Editing a nanobody against a DUF3240 domain-containing protein

The target was a DUF3240 domain-containing protein from Microlunatus, possibly a single domain of it: MSTAVTFTFVGPAAFARLLALRLTEEGLAPRYEPPAELRDDAGSLAMVQVAFTVGTNASAVGGVVEVVRNLATRYHGRFEIDDVQVQLGGPSGRRVP

The starting nanobody, numbered sequentially along the chain, was: QVQLVESGGGLVQPGGSLRLSCAASGFTFSDLPMGWYRQAPGKQRELVARFSVDRSIKYADSVKGRFTISGDNAKNTVYLQMNSLKPEDTAVYYCNAIGDSPSNGYRFDHYWGQGTQVTVSS

The two are predicted to dock like this:
Amino acid sequence: MSTAVTFTFVGPAAFARLLALRLTEEGLAPRYEPPAELRDDAGSLAMVQVAFTVGTNASAVGGVVEVVRNLATRYHGRFEIDDVQVQLGGPSGRRVP
Amino acid sequence: QVQLVESGGGLVQPGGSLRLSCAASGFTFSDLPMGWYRQAPGKQRELVARFSVDRSIKYADSVKGRFTISGDNAKNTVYLQMNSLKPEDTAVYYCNAIGDSPSNGYRFDHYWGQGTQVTVSS
Repeated sequence: MSTAVTFTFVGPAAFARLLALRLTEEGLAPRYEPPAELRDDAGSLAMVQVAFTVGTNASAVGGVVEVVRNLATRYHGRFEIDDVQVQLGGPSGRRVP
Repeated sequence: QVQLVESGGGLVQPGGSLRLSCAASGFTFSDLPMGWYRQAPGKQRELVARFSVDRSIKYADSVKGRFTISGDNAKNTVYLQMNSLKPEDTAVYYCNAIGDSPSNGYRFDHYWGQGTQVTVSS
């Protein structure tokens, strides 16, 4: 059975890259759908929306959540993380507050 | 193509010192995390020391105060100074870098050298 942590990132692309890099640095393997790019009226890239899935074993779930929370705290609302759920190898997920 | 080449391993007596080097080439590694891991026979690969993306330096507890990681950006090289070596430090030491996937900017992969043997034996 696999465990997965899923969440949606919304924010500047640089912070999405930083999040992916921090997860990889901790030995985790994030996966994601192609980002939705949110452009301003001038056509410049302003934000991205990225759906992350991080497959891991159950003992590493806390590490994923801690990376996400540490970055959100460190960067003071420069991005949003929504719908954090933990799936323990079954059809049901759990929401993390 | 990314290449990492370690050097400086060898046989040393307990209490001795070695300095490992890792020369990187290929993609530009400016600002990407690099570090050192080790693997003893029959054990999992473990972190020894690394530059983290958060600009901190992280060490395994077992090597703190004895090992020092440093770098030379002009040579694209990372070093590990190992002092007060113990038999427990015997392992293959691997250089590691985390780099961008060529396909998009949100996937990062670990890159590994071939390793250099360090043996601490009396």

Every structure and binding effect described here was predicted by computer, and none was measured.

The first mutant changed S to D at position 52 in the binder's CDR2, where serine hydrogen-bonded to target E25. The edit was predicted to be deleterious. No reliable binding pose emerged, probably because aspartate placed a negative charge beside the glutamate.

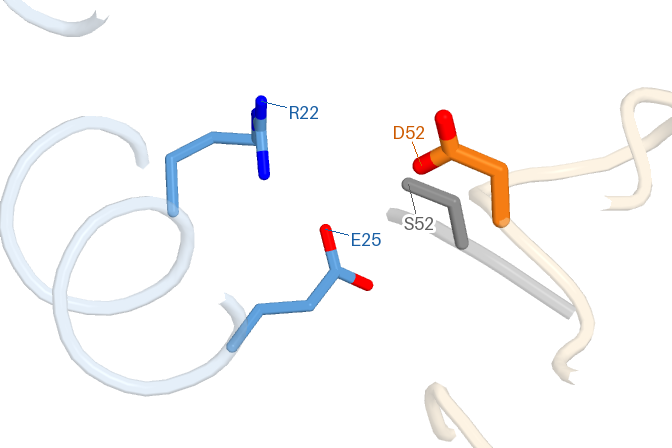
S to D at position 52, overlaid on the earlier pose, with the old side chain gray, the new one orange and target R22 and E25 blue. These views use one predicted model apiece and draw its polar contacts as dashes; a bond that most other predictions lack is treated as absent in the text.

The next mutant combined S to D at position 52 with two CDR3 edits, G to T at position 105 and R to V at position 107. The old residues hydrogen-bonded to target E25, R17 and Y32, respectively. It underperformed the starting design in silico. Its pose was also uncertain, which the aspartate alone could explain.

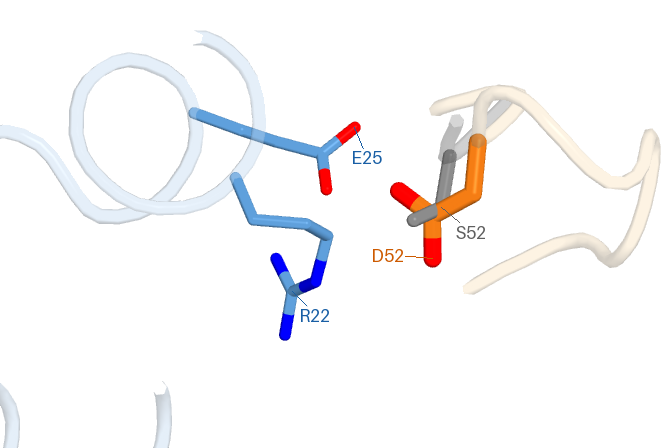
S to D at position 52, overlaid on the earlier pose beside target R22 and E25.

Another combination changed S to R at position 52, N to G at position 104 and R to A at position 107. Binder S52 and R107 bonded to target E25 and Y32, while N104 only grazed Y32. Predicted affinity was far higher, and this became the baseline, the design on which further edits were built. Binder R52 lay against target E25 and formed a salt bridge with E26, despite the nearby positive charge of R22. Binder A107 lost the bond to target Y32, but G105 gained one, and Y106 reached target A13 and V50. Arginine plausibly suited the acidic patch, though the edits shared the credit.

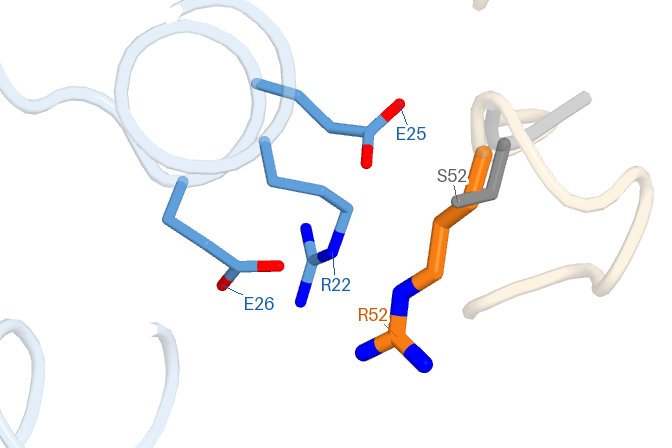
S to R at position 52, with target R22, E25 and E26.

Y to H at position 106 replaced a CDR3 ring nestled among target A13, A16, R17, Y32, P35, V48, V50 and F52. The modelled interface deteriorated. The binder shifted, H106 only skimmed target P30 and R31, and binder D100 lost its salt bridge to target R17. Histidine was probably too small and polar for this largely hydrophobic pocket.

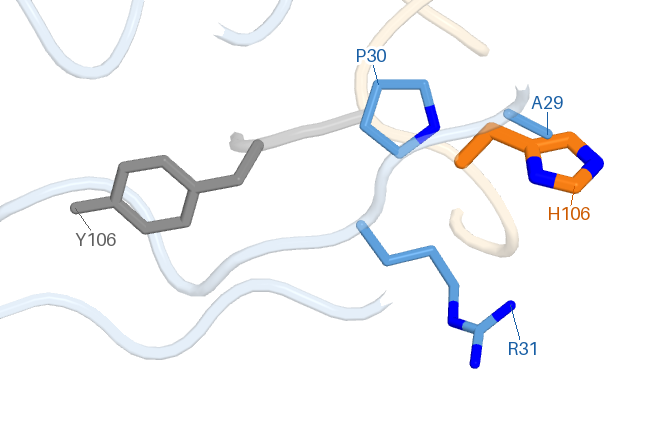
Y to H at position 106, with the old binder overlaid on the new pose near target A29, P30 and R31.

I to S at position 98 altered a CDR3 residue resting on target L21, T24 and E25. It was predicted to weaken binding greatly. Serine hardly reached T24, and the binder moved, breaking the salt bridge from R52 to target E26. Isoleucine's nonpolar bulk apparently helped seat the binder on the helix.

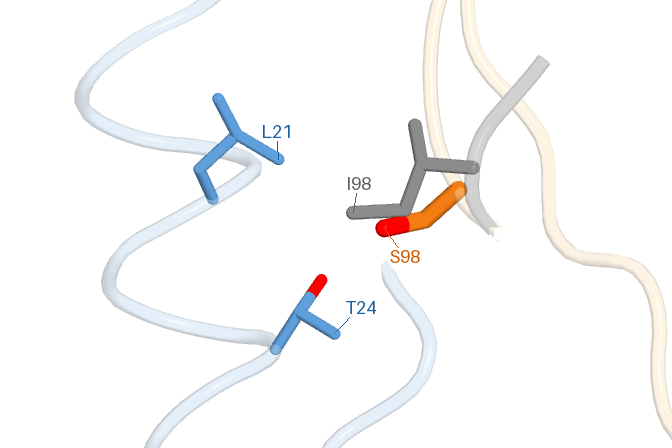
I to S at position 98, with the old binder overlaid on the new pose near target L21 and T24.

I to R at position 98 put a long, charged side chain at that same helix contact. Predicted affinity was far lower, and no dependable pose was found. Together with the serine result, this suggested that the site needed a compact hydrophobic group.

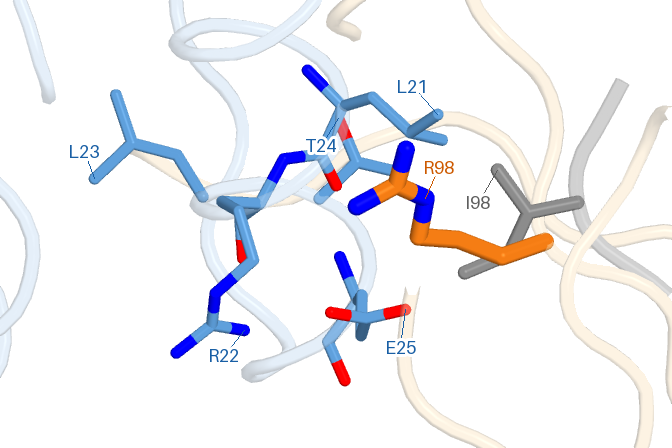
I to R at position 98, overlaid on the earlier pose beside target L21 through E25.

F to L at position 108 exchanged a CDR3 ring that covered target R17, A20, L21 and T24. This mutant badly underperformed the baseline in silico. Leucine reached only A20 and L21, and binder G105 lost its backbone bonds to target R17 and Y32. The broad ring likely braced the loop as well as covering the helix.

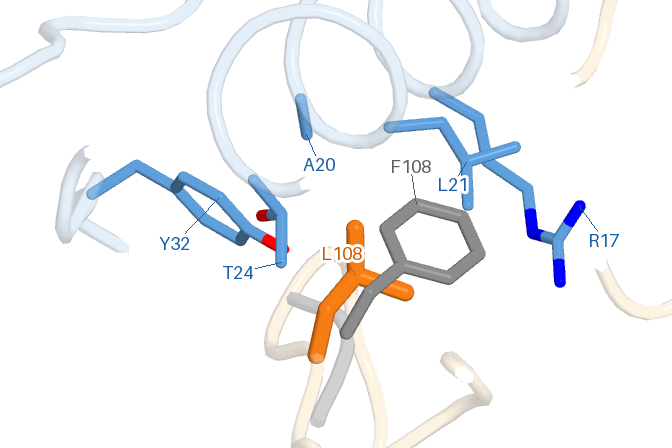
F to L at position 108, with target R17, A20, L21, T24 and Y32.

F to L at position 108 was then joined by R to S at position 52 and G to N at position 104. Besides the ring's helix contacts, this involved R52's salt bridge to target E26 and G104's faint contact with target Y32. The set was predicted to be strongly deleterious. It gave no trustworthy pose, and the leucine, already costly alone, probably contributed.

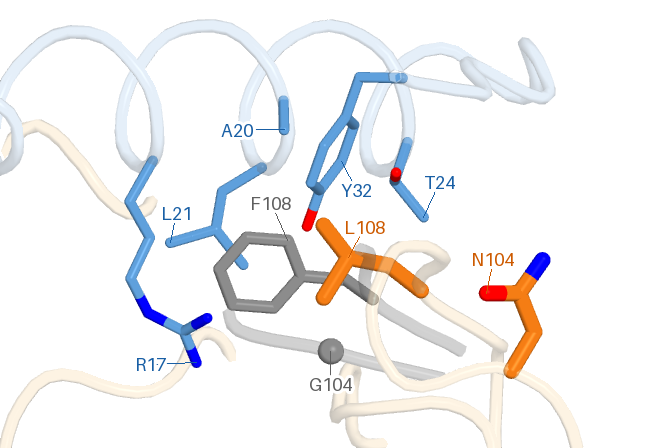
F to L at position 108 and G to N at position 104, with target R17, A20, L21, T24 and Y32.

S to R at position 103 lengthened a CDR3 residue that only brushed target Y32. The modelled interface improved, and the mutant became the baseline. R103 hydrogen-bonded to the backbone of target P30 and made a backbone bond to Y32, against which binder A107 now settled. These contacts likely fastened CDR3 to the target's loop.

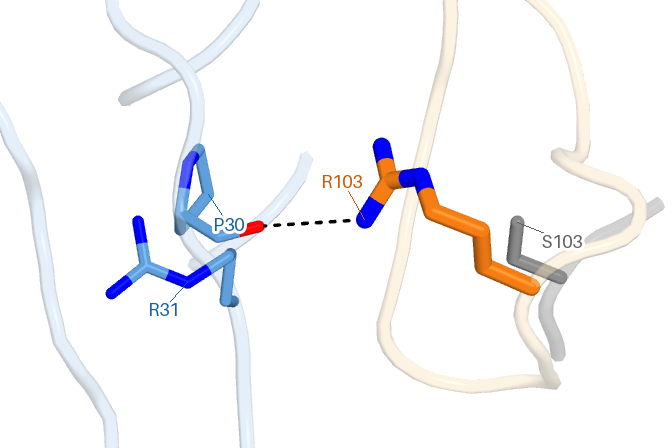
S to R at position 103, with target P30 and R31.

V to I at position 53 enlarged a CDR2 residue that touched target L21, R22 and E25, with a backbone bond to E25. The edit was predicted to be neutral and was not kept. Isoleucine made the same contacts, suggesting room for the extra carbon but little use for it.

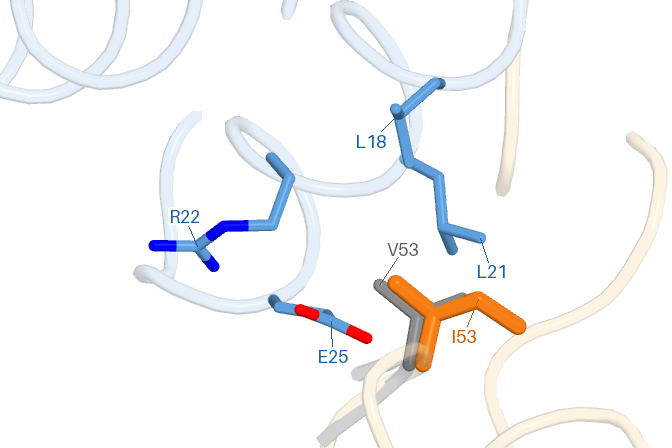
V to I at position 53, with target L18, L21, R22 and E25.

Y to D at position 106 replaced the tyrosine that filled the pocket around target A13, A16 and P35 and now also made a backbone bond to Y32. Predicted affinity was much lower. The binder could not be placed reliably, and as with histidine, a smaller, more polar group seemed a poor substitute for the ring.

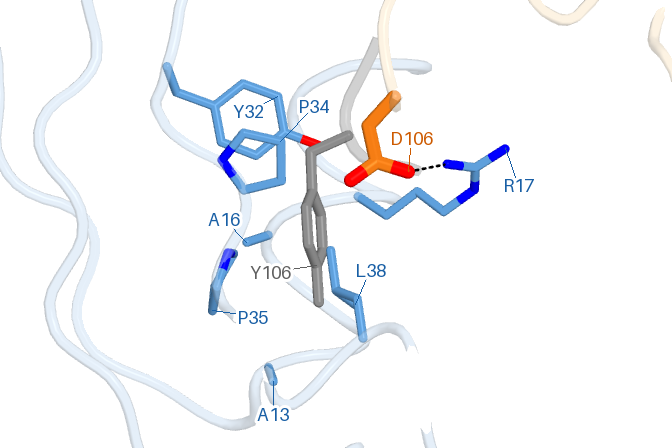
Y to D at position 106, with target residues including A13, A16, R17, Y32 and P35.

D to E at position 109 extended a CDR3 residue that had no consistent target contact. The mutant underperformed in silico. Glutamate found no lasting partner either, and although binder A107 slipped off target Y32, the contacts offered no clear explanation.

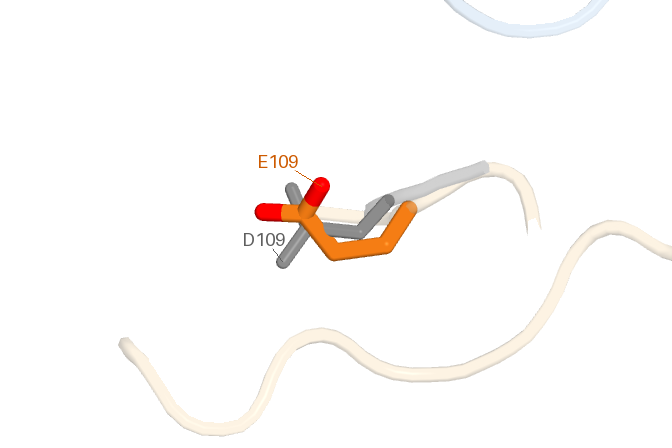
D to E at position 109, with no target residue near enough to draw.

F to L at position 108 came up again on the baseline carrying R103, where the ring still spanned target R17, A20, L21 and T24. The modelled interface deteriorated sharply. Leucine again missed R17 and T24, and binder R103 and G105 both lost backbone bonds, reinforcing the idea that phenylalanine supported the loop.

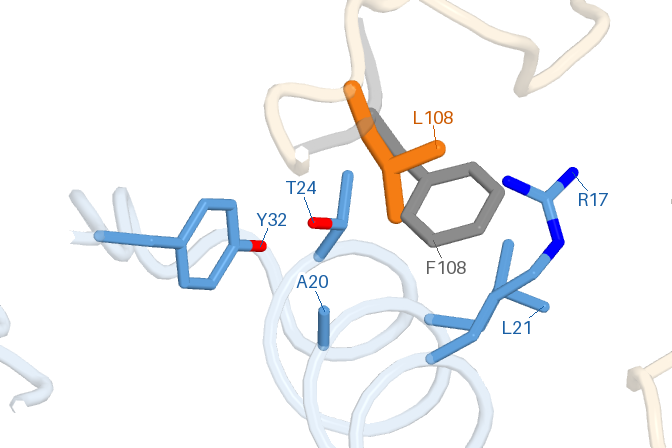
F to L at position 108, beside target R17, A20, L21, T24 and Y32.

G to P at position 105 changed a residue with backbone bonds to target R17 and Y32. It was predicted to be beneficial and joined the baseline. Proline, which has no backbone NH, kept only the R17 bond. Binder P33 in CDR1 gained contact with target L21, while A107 lost its packing against Y32. The contacts did not explain the gain, but replacing flexible glycine may have steadied the loop.

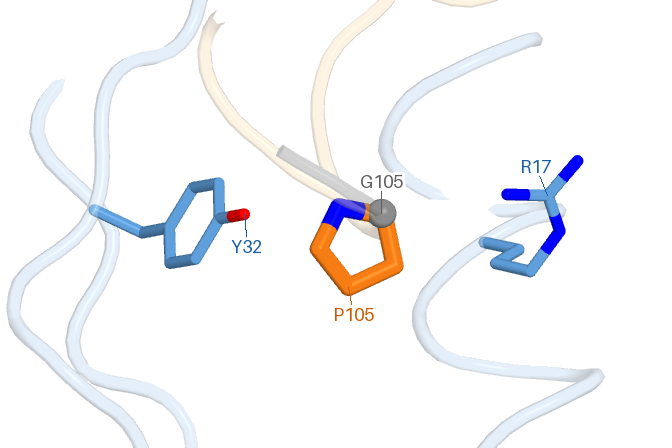
G to P at position 105, with target R17 and Y32.

G to N at position 104 restored the starting residue where glycine lightly touched target Y32. Predicted affinity fell steeply. Asparagine made equally little contact, but binder R103 lost its bond to Y32, and Y106 pulled away from target A13 and A16. Glycine may have allowed a turn that positioned these neighbours, at least in this version of the loop.

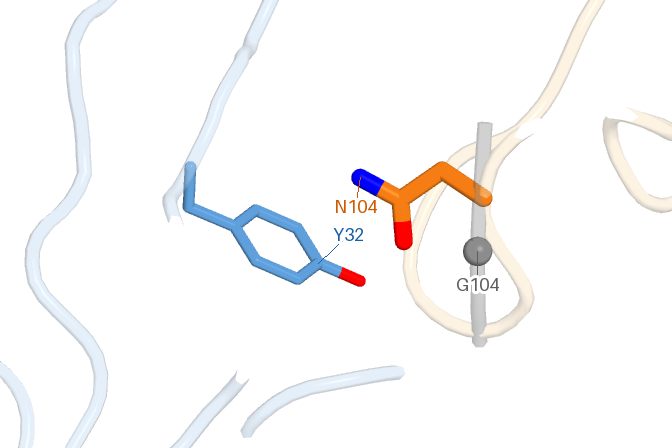
G to N at position 104, with target Y32.

One mutant changed V to M at position 53, D to I at position 100 and P to Y at position 105. Binder V53 sat against target L18, L21, R22 and E25, while D100 and P105 held target R17 by a salt bridge and a backbone bond. The combination was predicted to weaken binding severely, and its pose was unresolved. Losing the charge opposite R17 was a plausible cause, but so was added bulk at either other site.

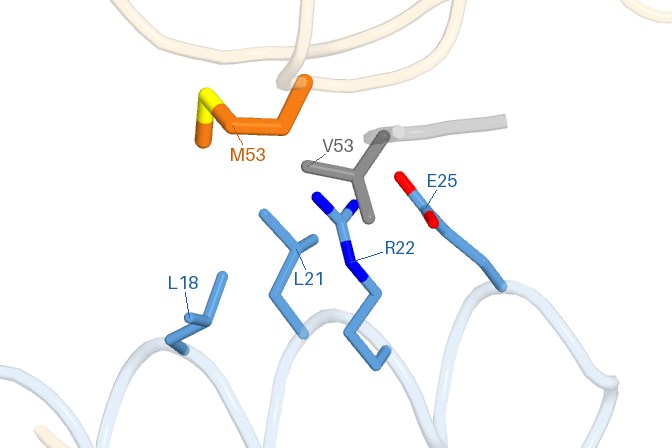
V to M at position 53, with target L18, L21, R22 and E25.

R to K at position 103 swapped the residue bonded to target P30 and Y32. Predicted affinity was about the same, so arginine stayed. Lysine kept only the backbone bond to Y32, suggesting that the P30 bond was dispensable when a long, positive side chain remained.

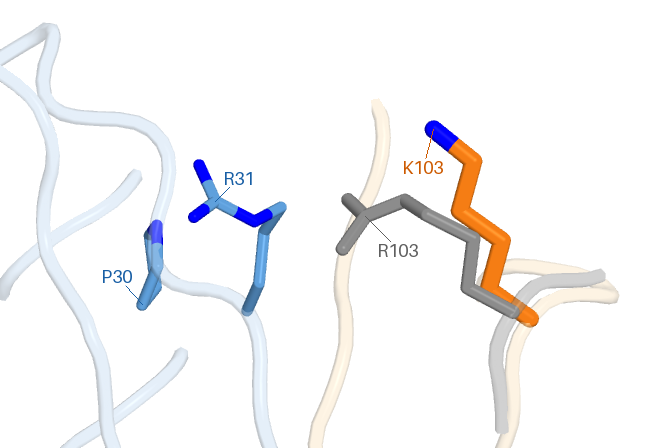
R to K at position 103, with target P30 and R31.

P to L at position 105 replaced the proline whose backbone bonded to target R17. The mutant roughly matched the baseline in silico and was not carried forward. Leucine kept that bond and regained the one to Y32, while binder P33 lost contact with target L21. The restored bond may have offset the loss of proline's rigidity.

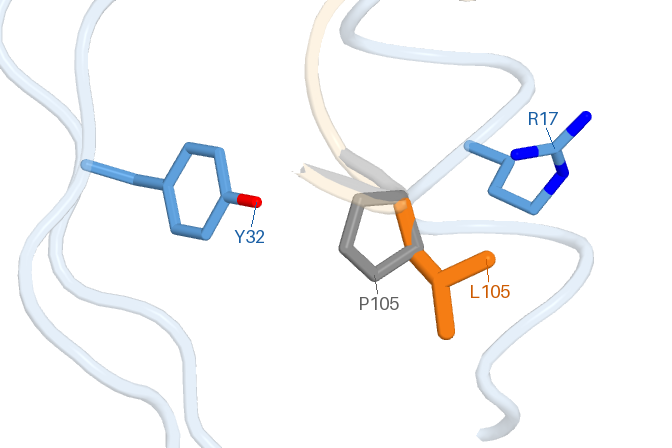
P to L at position 105, with target R17 and Y32.

The best design carried S to R at positions 52 and 103, N to G at position 104, G to P at position 105 and R to A at position 107. It far outperformed the start in silico, with a confidently modelled interface: QVQLVESGGGLVQPGGSLRLSCAASGFTFSDLPMGWYRQAPGKQRELVARFRVDRSIKYADSVKGRFTISGDNAKNTVYLQMNSLKPEDTAVYYCNAIGDSPRGPYAFDHYWGQGTQVTVSS

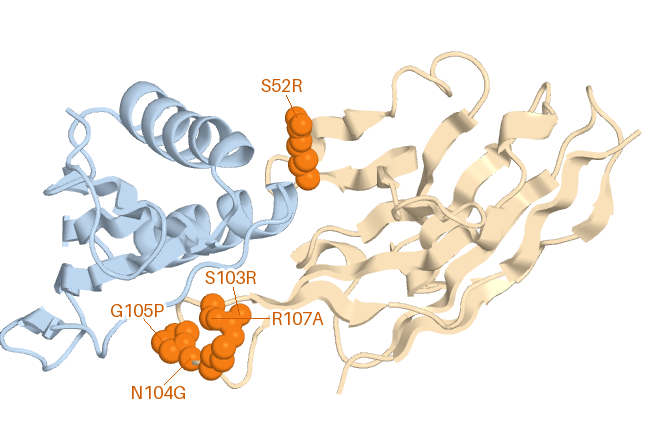
The final complex, with the target pale blue, the binder pale orange and side chains that differ from the start as orange spheres.

Against this target, the predictions favored a hydrophobic CDR3 core: isoleucine at binder position 98 and phenylalanine at 108 on the helix around target L21 and T24, and tyrosine at 106 in the adjoining pocket. Valine or isoleucine served at binder position 53. Around this core, binder D100 paired with target R17, and R52 rested on target E25, although neither was isolated by a single edit and the salt bridge to E26 was absent from the final model.

Within the binder's loop, the predictions favored arginine or lysine at 103, glycine at 104 and proline or leucine at 105, preserving backbone bonds to target R17 and Y32. They disfavored aspartate at binder position 52, polar or charged residues at 98, asparagine at 104, smaller replacements for the rings at 106 and 108 and, for unclear reasons, glutamate at 109.